# Editing a nanobody against the penicillinase repressor

The target is the penicillinase repressor from Bacillota.

Target sequence: MSLIKFTNRELKVMYILWESDRALTASEIFEFIGDNKFSIFSIQNALQSLLSKNAVAVASYTKVFKTTARKYKPAISSNDYAFMQFSQYYSPKESKSDIPNLVSTLIKSEGENIDKETLDELEKLIEIKKAQYKQAQEKNVRRPIDDNNLEHSDHNNH

Starting nanobody, numbered sequentially along the chain: QVQLVESGGGLVQAGGSLRLSCAASGSTSPPYLMGWYRQAPGKQRDFLAVILVNGRTQYADSVKGRFTISRDNAKNTAYLQMNSLKVEDTAVYYCAADQGDGPPQIYWGQGTQVTVSS

All structures and binding effects here are computed predictions, not experimental findings.

## Trial 1

Q: What would you expect P103W, in the binder's CDR3, to do to binding?

A: Probably nothing. The P103 backbone hydrogen-bonds to target R70, whereas tryptophan only grazes target Q48 and R70. The large ring appears to find little to hold, and the starting sequence remains the working design.

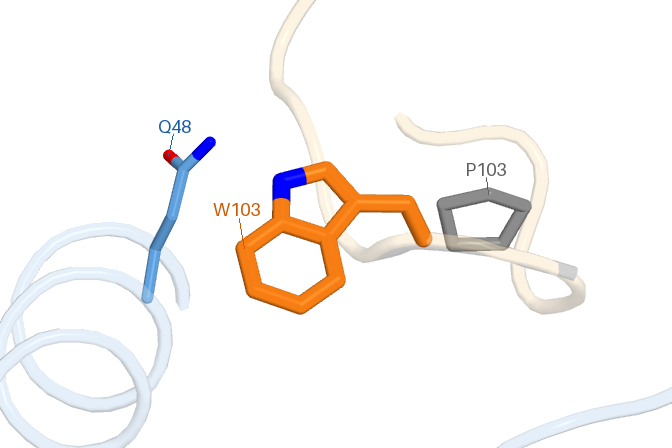
P103W near target Q48, with the old side chain gray, the new one orange and the target blue. Dashes in these pictures mark polar contacts in a single prediction; the text goes by what most predictions agree on, which may be fewer bonds.

## Trial 2

Q: True or false: D98L, in CDR3, would favor binding.

A: False; it is predicted to disfavor binding strongly. Binder D98 forms a salt bridge with target R70 and both packs against and hydrogen-bonds to target Q44. Leucine can supply neither polar interaction, a plausible cause, although the variant cannot be placed reliably on the target.

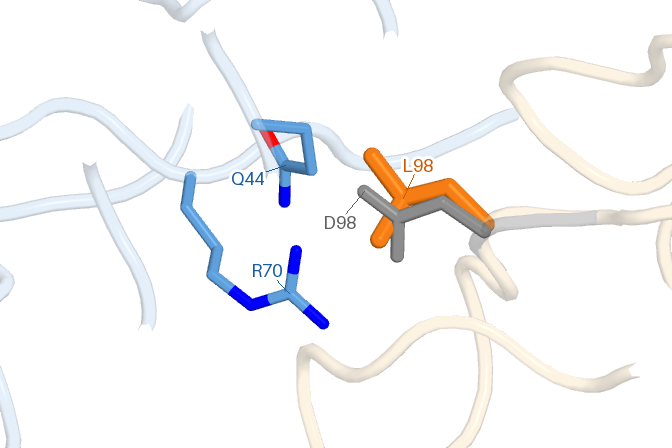
D98L overlaid on the working design's pose, with target Q44 and R70.

## Trial 3

Q: Where does P31L, in CDR1, stand relative to the working design?

A: Ahead in predicted binding, so it is carried forward. Both residues merely brush target T67. Elsewhere, binder V53 gains packing on target F65, while binder N54 loses it on target V64. Removing proline may let the loop settle differently, but the direct contacts do not explain the gain.

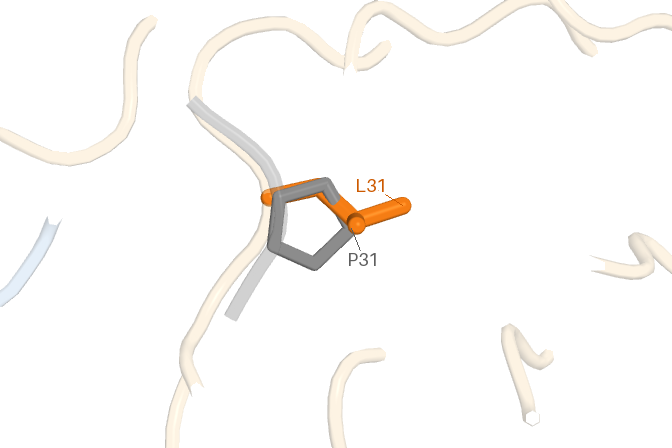
P31L, with no target residue near enough to be drawn.

## Trial 4

Q: How would you expect V53I/D101Q, in CDR2 and CDR3, to affect binding?

A: They probably weaken it. Isoleucine covers the same target residues as valine: V64, F65 and T67. Glutamine gives up D101's packing on target Y61 and T68 and its backbone hydrogen bond with T68, making a backbone bond to target R70. That loss may be the cost, though neither edit is tested alone.

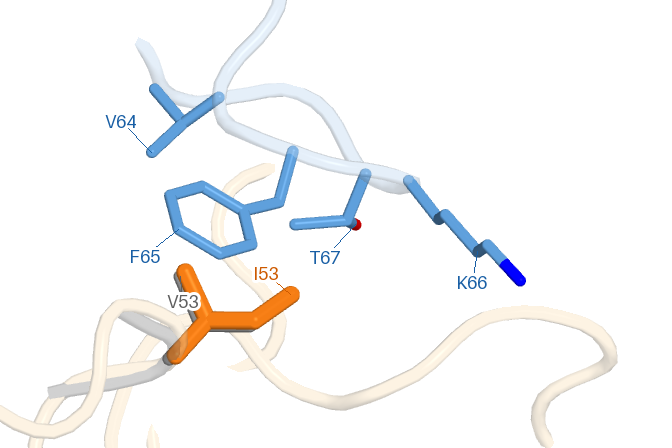
V53I beside target V64, F65, K66 and T67.

## Trial 5

Q: True or false: D98Q/G100W, both in CDR3, would improve binding.

A: False; predicted binding is far weaker, and no dependable pose emerges. Glutamine lacks the charge that pairs D98 with target R70, and tryptophan may crowd the stretch where G100 bonds to R70 through its backbone. Either edit could be responsible.

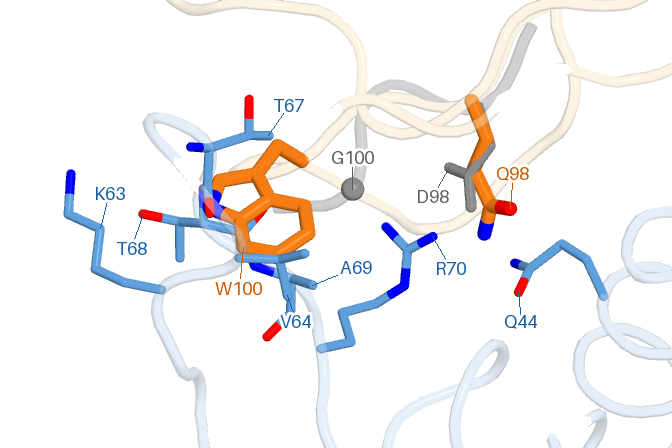
D98Q/G100W overlaid on the working design's pose, with target residues including Q44, T68 and R70.

## Trial 6

Q: Where would G35I, in CDR1, place the binder against the working design?

A: Far behind in modelled binding. Glycine hardly reaches target F41. Isoleucine packs against it, but binder L33, V50 and A96 all lose their hold on that ring. The added bulk seems to push F41 out of an existing pocket.

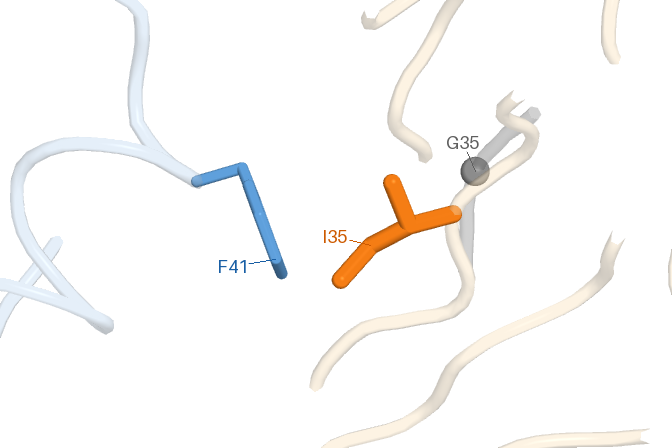
G35I next to target F41.

## Trial 7

Q: What, if anything, should L33W/G100T, in CDR1 and CDR3, do to binding?

A: Probably weaken it. Tryptophan keeps leucine's contact with target I40 but trades packing on target F41 for a hydrogen bond to target Q44. At binder position 100, backbone bonding moves from target R70 to Q44. The pose shifts and binder Y37 also leaves F41, suggesting that the larger pair fits poorly.

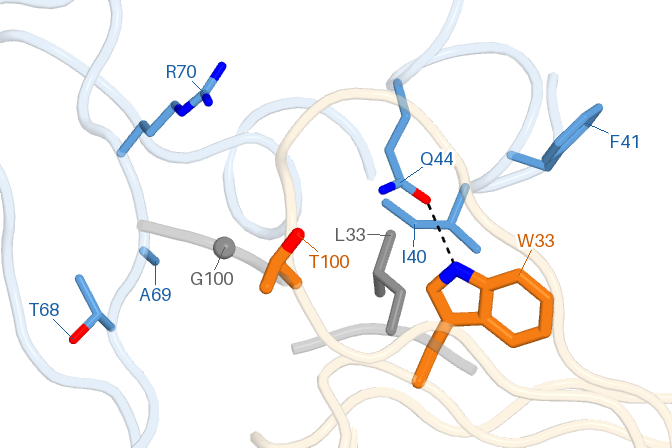
L33W/G100T among target residues including I40, F41, Q44 and R70.

## Trial 8

Q: True or false: V50F/D101N, in CDR2 and CDR3, would favor binding.

A: False; computed binding is about the same, and the edits are not kept. Phenylalanine adds target F30 to valine's contacts with I40 and F41, but binder Q58 loses its links to target F38, S39 and I40. Asparagine preserves D101's packing and backbone bond with target T68, though not its contact with target Y61. Gains and losses may cancel.

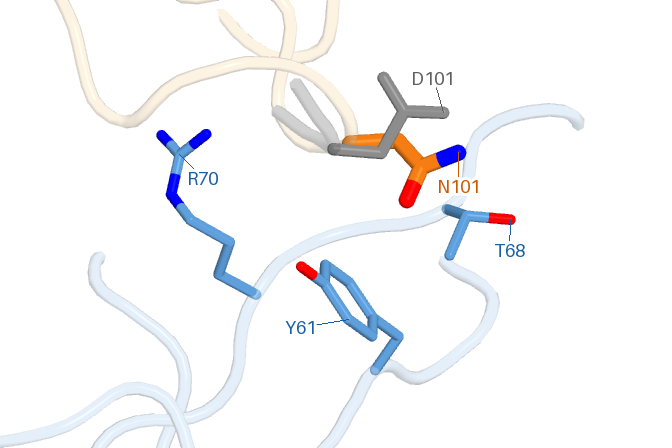
D101N with target Y61, T68 and R70.

## Trial 9

Q: How does L33F/A96S, in CDR1 and CDR3, compare with the working design?

A: It is ahead in predicted binding, and both edits are kept. Phenylalanine retains leucine's packing on target I40 and F41 and extends to Q44, while serine, like alanine, lies against F41. Binder Y32 gains contacts with target T25 and S27, although binder Q58 and D98 each lose a hydrogen bond. A flat aromatic ring plausibly suits this hydrophobic patch, but the credit belongs to the pair.

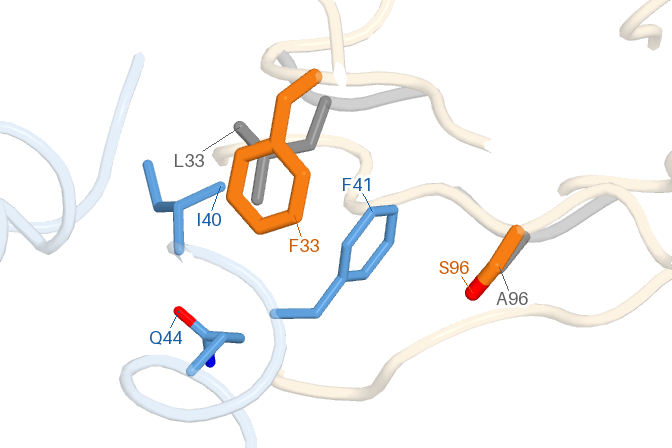
L33F/A96S with target I40, F41 and Q44.

## Trial 10

Q: What effect would you expect from Y32I/Q58Y, in CDR1 and CDR2?

A: Probably much weaker binding. Isoleucine still packs on target V64 and A69 and adds T67, but cannot make tyrosine's hydrogen bonds to target T25 and the S27 backbone. Binder Y58 keeps target F30 and bonds to E31, giving up glutamine's contacts with F38 and S39. Lost polar anchoring at either site could explain the drop.

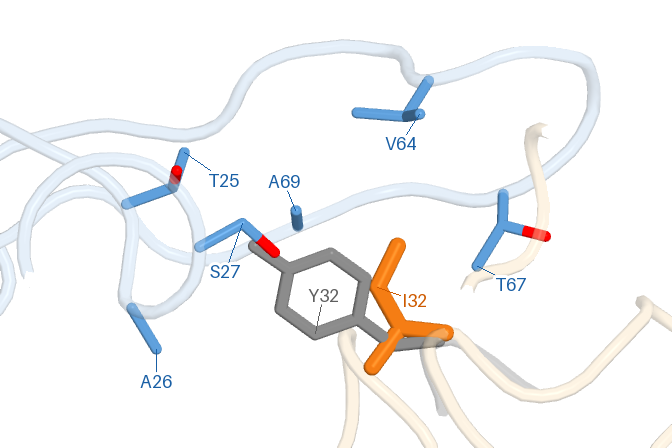
Y32I with target T25, A26, S27, V64, T67 and A69.

## Trial 11

Q: True or false: F33L/L52M, in CDR1 and CDR2, would strengthen binding.

A: False; it is predicted to weaken binding greatly. Leucine meets target I40, F41 and Q44 just as phenylalanine does, and methionine adds target S27 to L52's contact with I40. Binder Y32 loses its bond to target T25 and its packing on S27, while binder Q58 and D98 regain hydrogen bonds. Methionine may compete with Y32 for room, but these mixed changes hardly account for so large a drop.

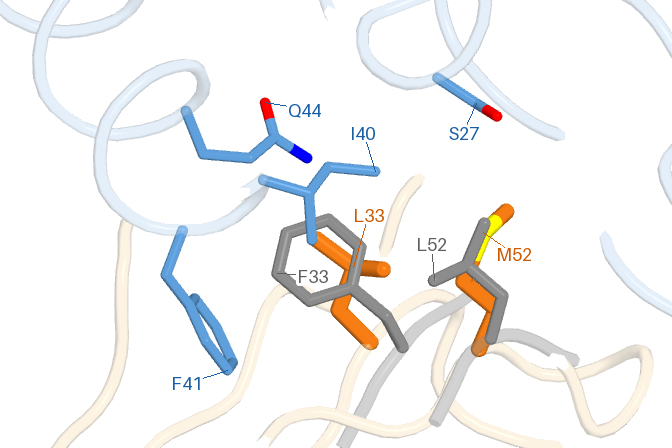
F33L/L52M with target S27, I40, F41 and Q44.

## Trial 12

Q: Where does F33I/S96F, in CDR1 and CDR3, stand against the working design?

A: Far behind in computed binding. Isoleucine keeps target I40 and Q44 but loses F41. Binder F96 packs on F41 as serine does, while binder V50 loses that contact. As with G35I, extra bulk beside the target's ring may disrupt its pocket, though F33I could contribute too.

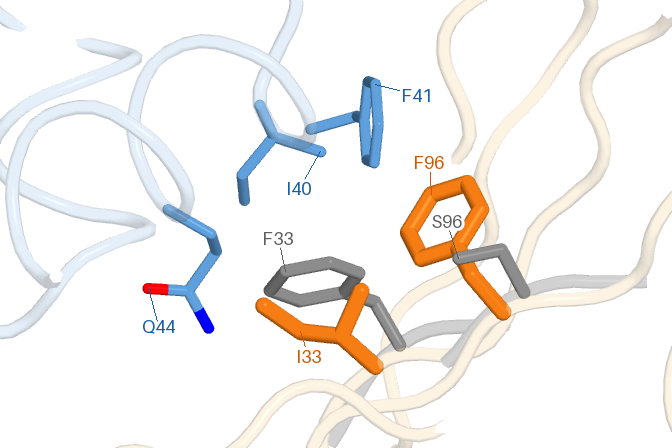
F33I/S96F with target I40, F41 and Q44.

## Trial 13

Q: What would you expect D98V, in CDR3, to do to binding?

A: Probably weaken it. Valine keeps the packing on target Q44 and adds F41, but the salt bridge to target R70 disappears. So do backbone hydrogen bonds from binder D101 to R70 and from binder P104 to target Q48. Hydrophobic contact apparently cannot replace the charge pair.

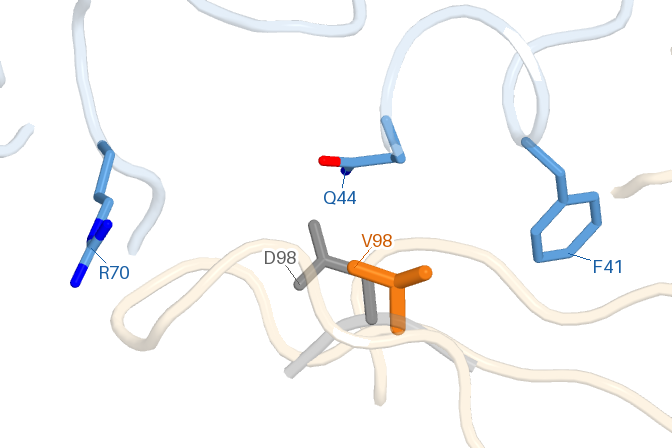
D98V with target F41, Q44 and R70.

## Trial 14

Q: True or false: Y32L/G100S, in CDR1 and CDR3, would favor binding.

A: False; modelled binding is far weaker. Of tyrosine's contacts, leucine retains only target A69. Serine engages target T67 and T68 in place of glycine's backbone bonds to R70, and binder D101 loses target Y61 and T68. The new contacts seem to come at the expense of more useful ones, though the two edits' effects cannot be separated.

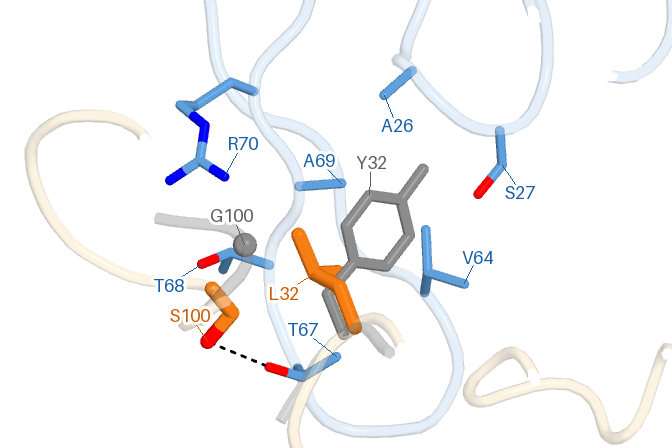
Y32L/G100S among target residues including S27, T67, T68, A69 and R70.

## Trial 15

Q: Where would L31A, in CDR1, stand relative to the working design?

A: Behind in predicted binding. Alanine, like leucine, only skims target T67. Binder R56 gains packing on target F30, but binder V53 loses the contact with target F65 that arrived with P31L. This hints that leucine helps indirectly, beyond simply replacing proline.

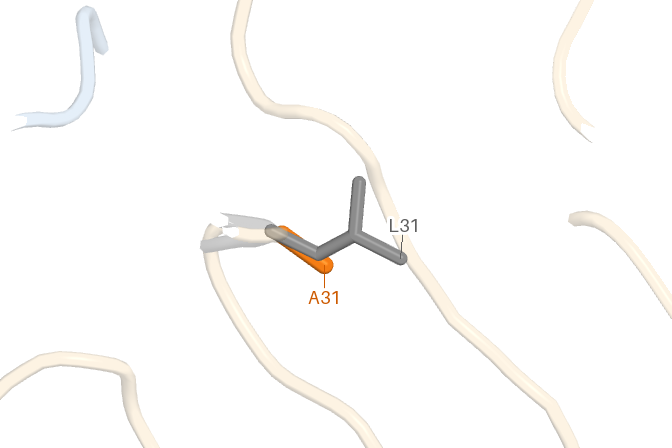
L31A, with no target residue close enough to appear.

## What this target wants from a binder

The best design carries P31L/L33F/A96S and is predicted to bind far better than the start, with a confidently modelled interface.

Final sequence: QVQLVESGGGLVQAGGSLRLSCAASGSTSPLYFMGWYRQAPGKQRDFLAVILVNGRTQYADSVKGRFTISRDNAKNTAYLQMNSLKVEDTAVYYCSADQGDGPPQIYWGQGTQVTVSS

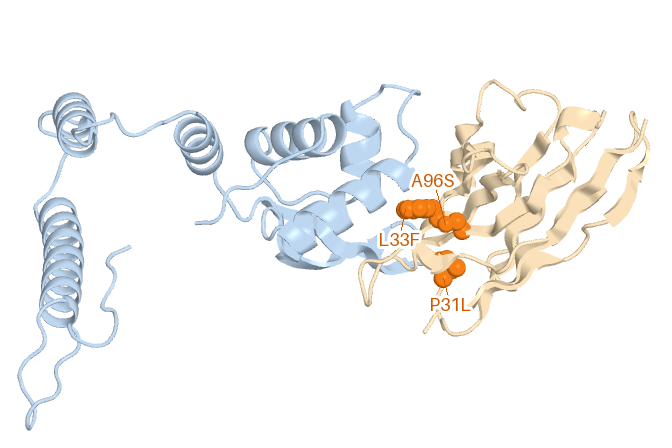
The final complex, with the target pale blue, the binder pale orange and the P31L/L33F/A96S side chains as orange spheres.

The predictions favor a largely hydrophobic cradle for target I40 and F41, built from binder F33, Y37, F47, V50, L52 and I106, with small residues at 35 and 96 leaving room for the target's ring. Around it they favor polar anchors: an acidic D98 facing target R70, and Y32 hydrogen-bonding to target T25 and S27. They also favor glycine at binder position 100 and aspartate or asparagine at 101, preserving backbone bonds to target R70 and T68, and leucine over proline or alanine at 31. The evidence for binder positions 32, 33, 96, 100 and 101 comes only from paired edits.

The predictions argue against removing the charge at 98, swapping Y32 for an aliphatic residue, or adding bulk at 35, 96 or 100. A new contact tends not to help when it displaces those its neighbors already make.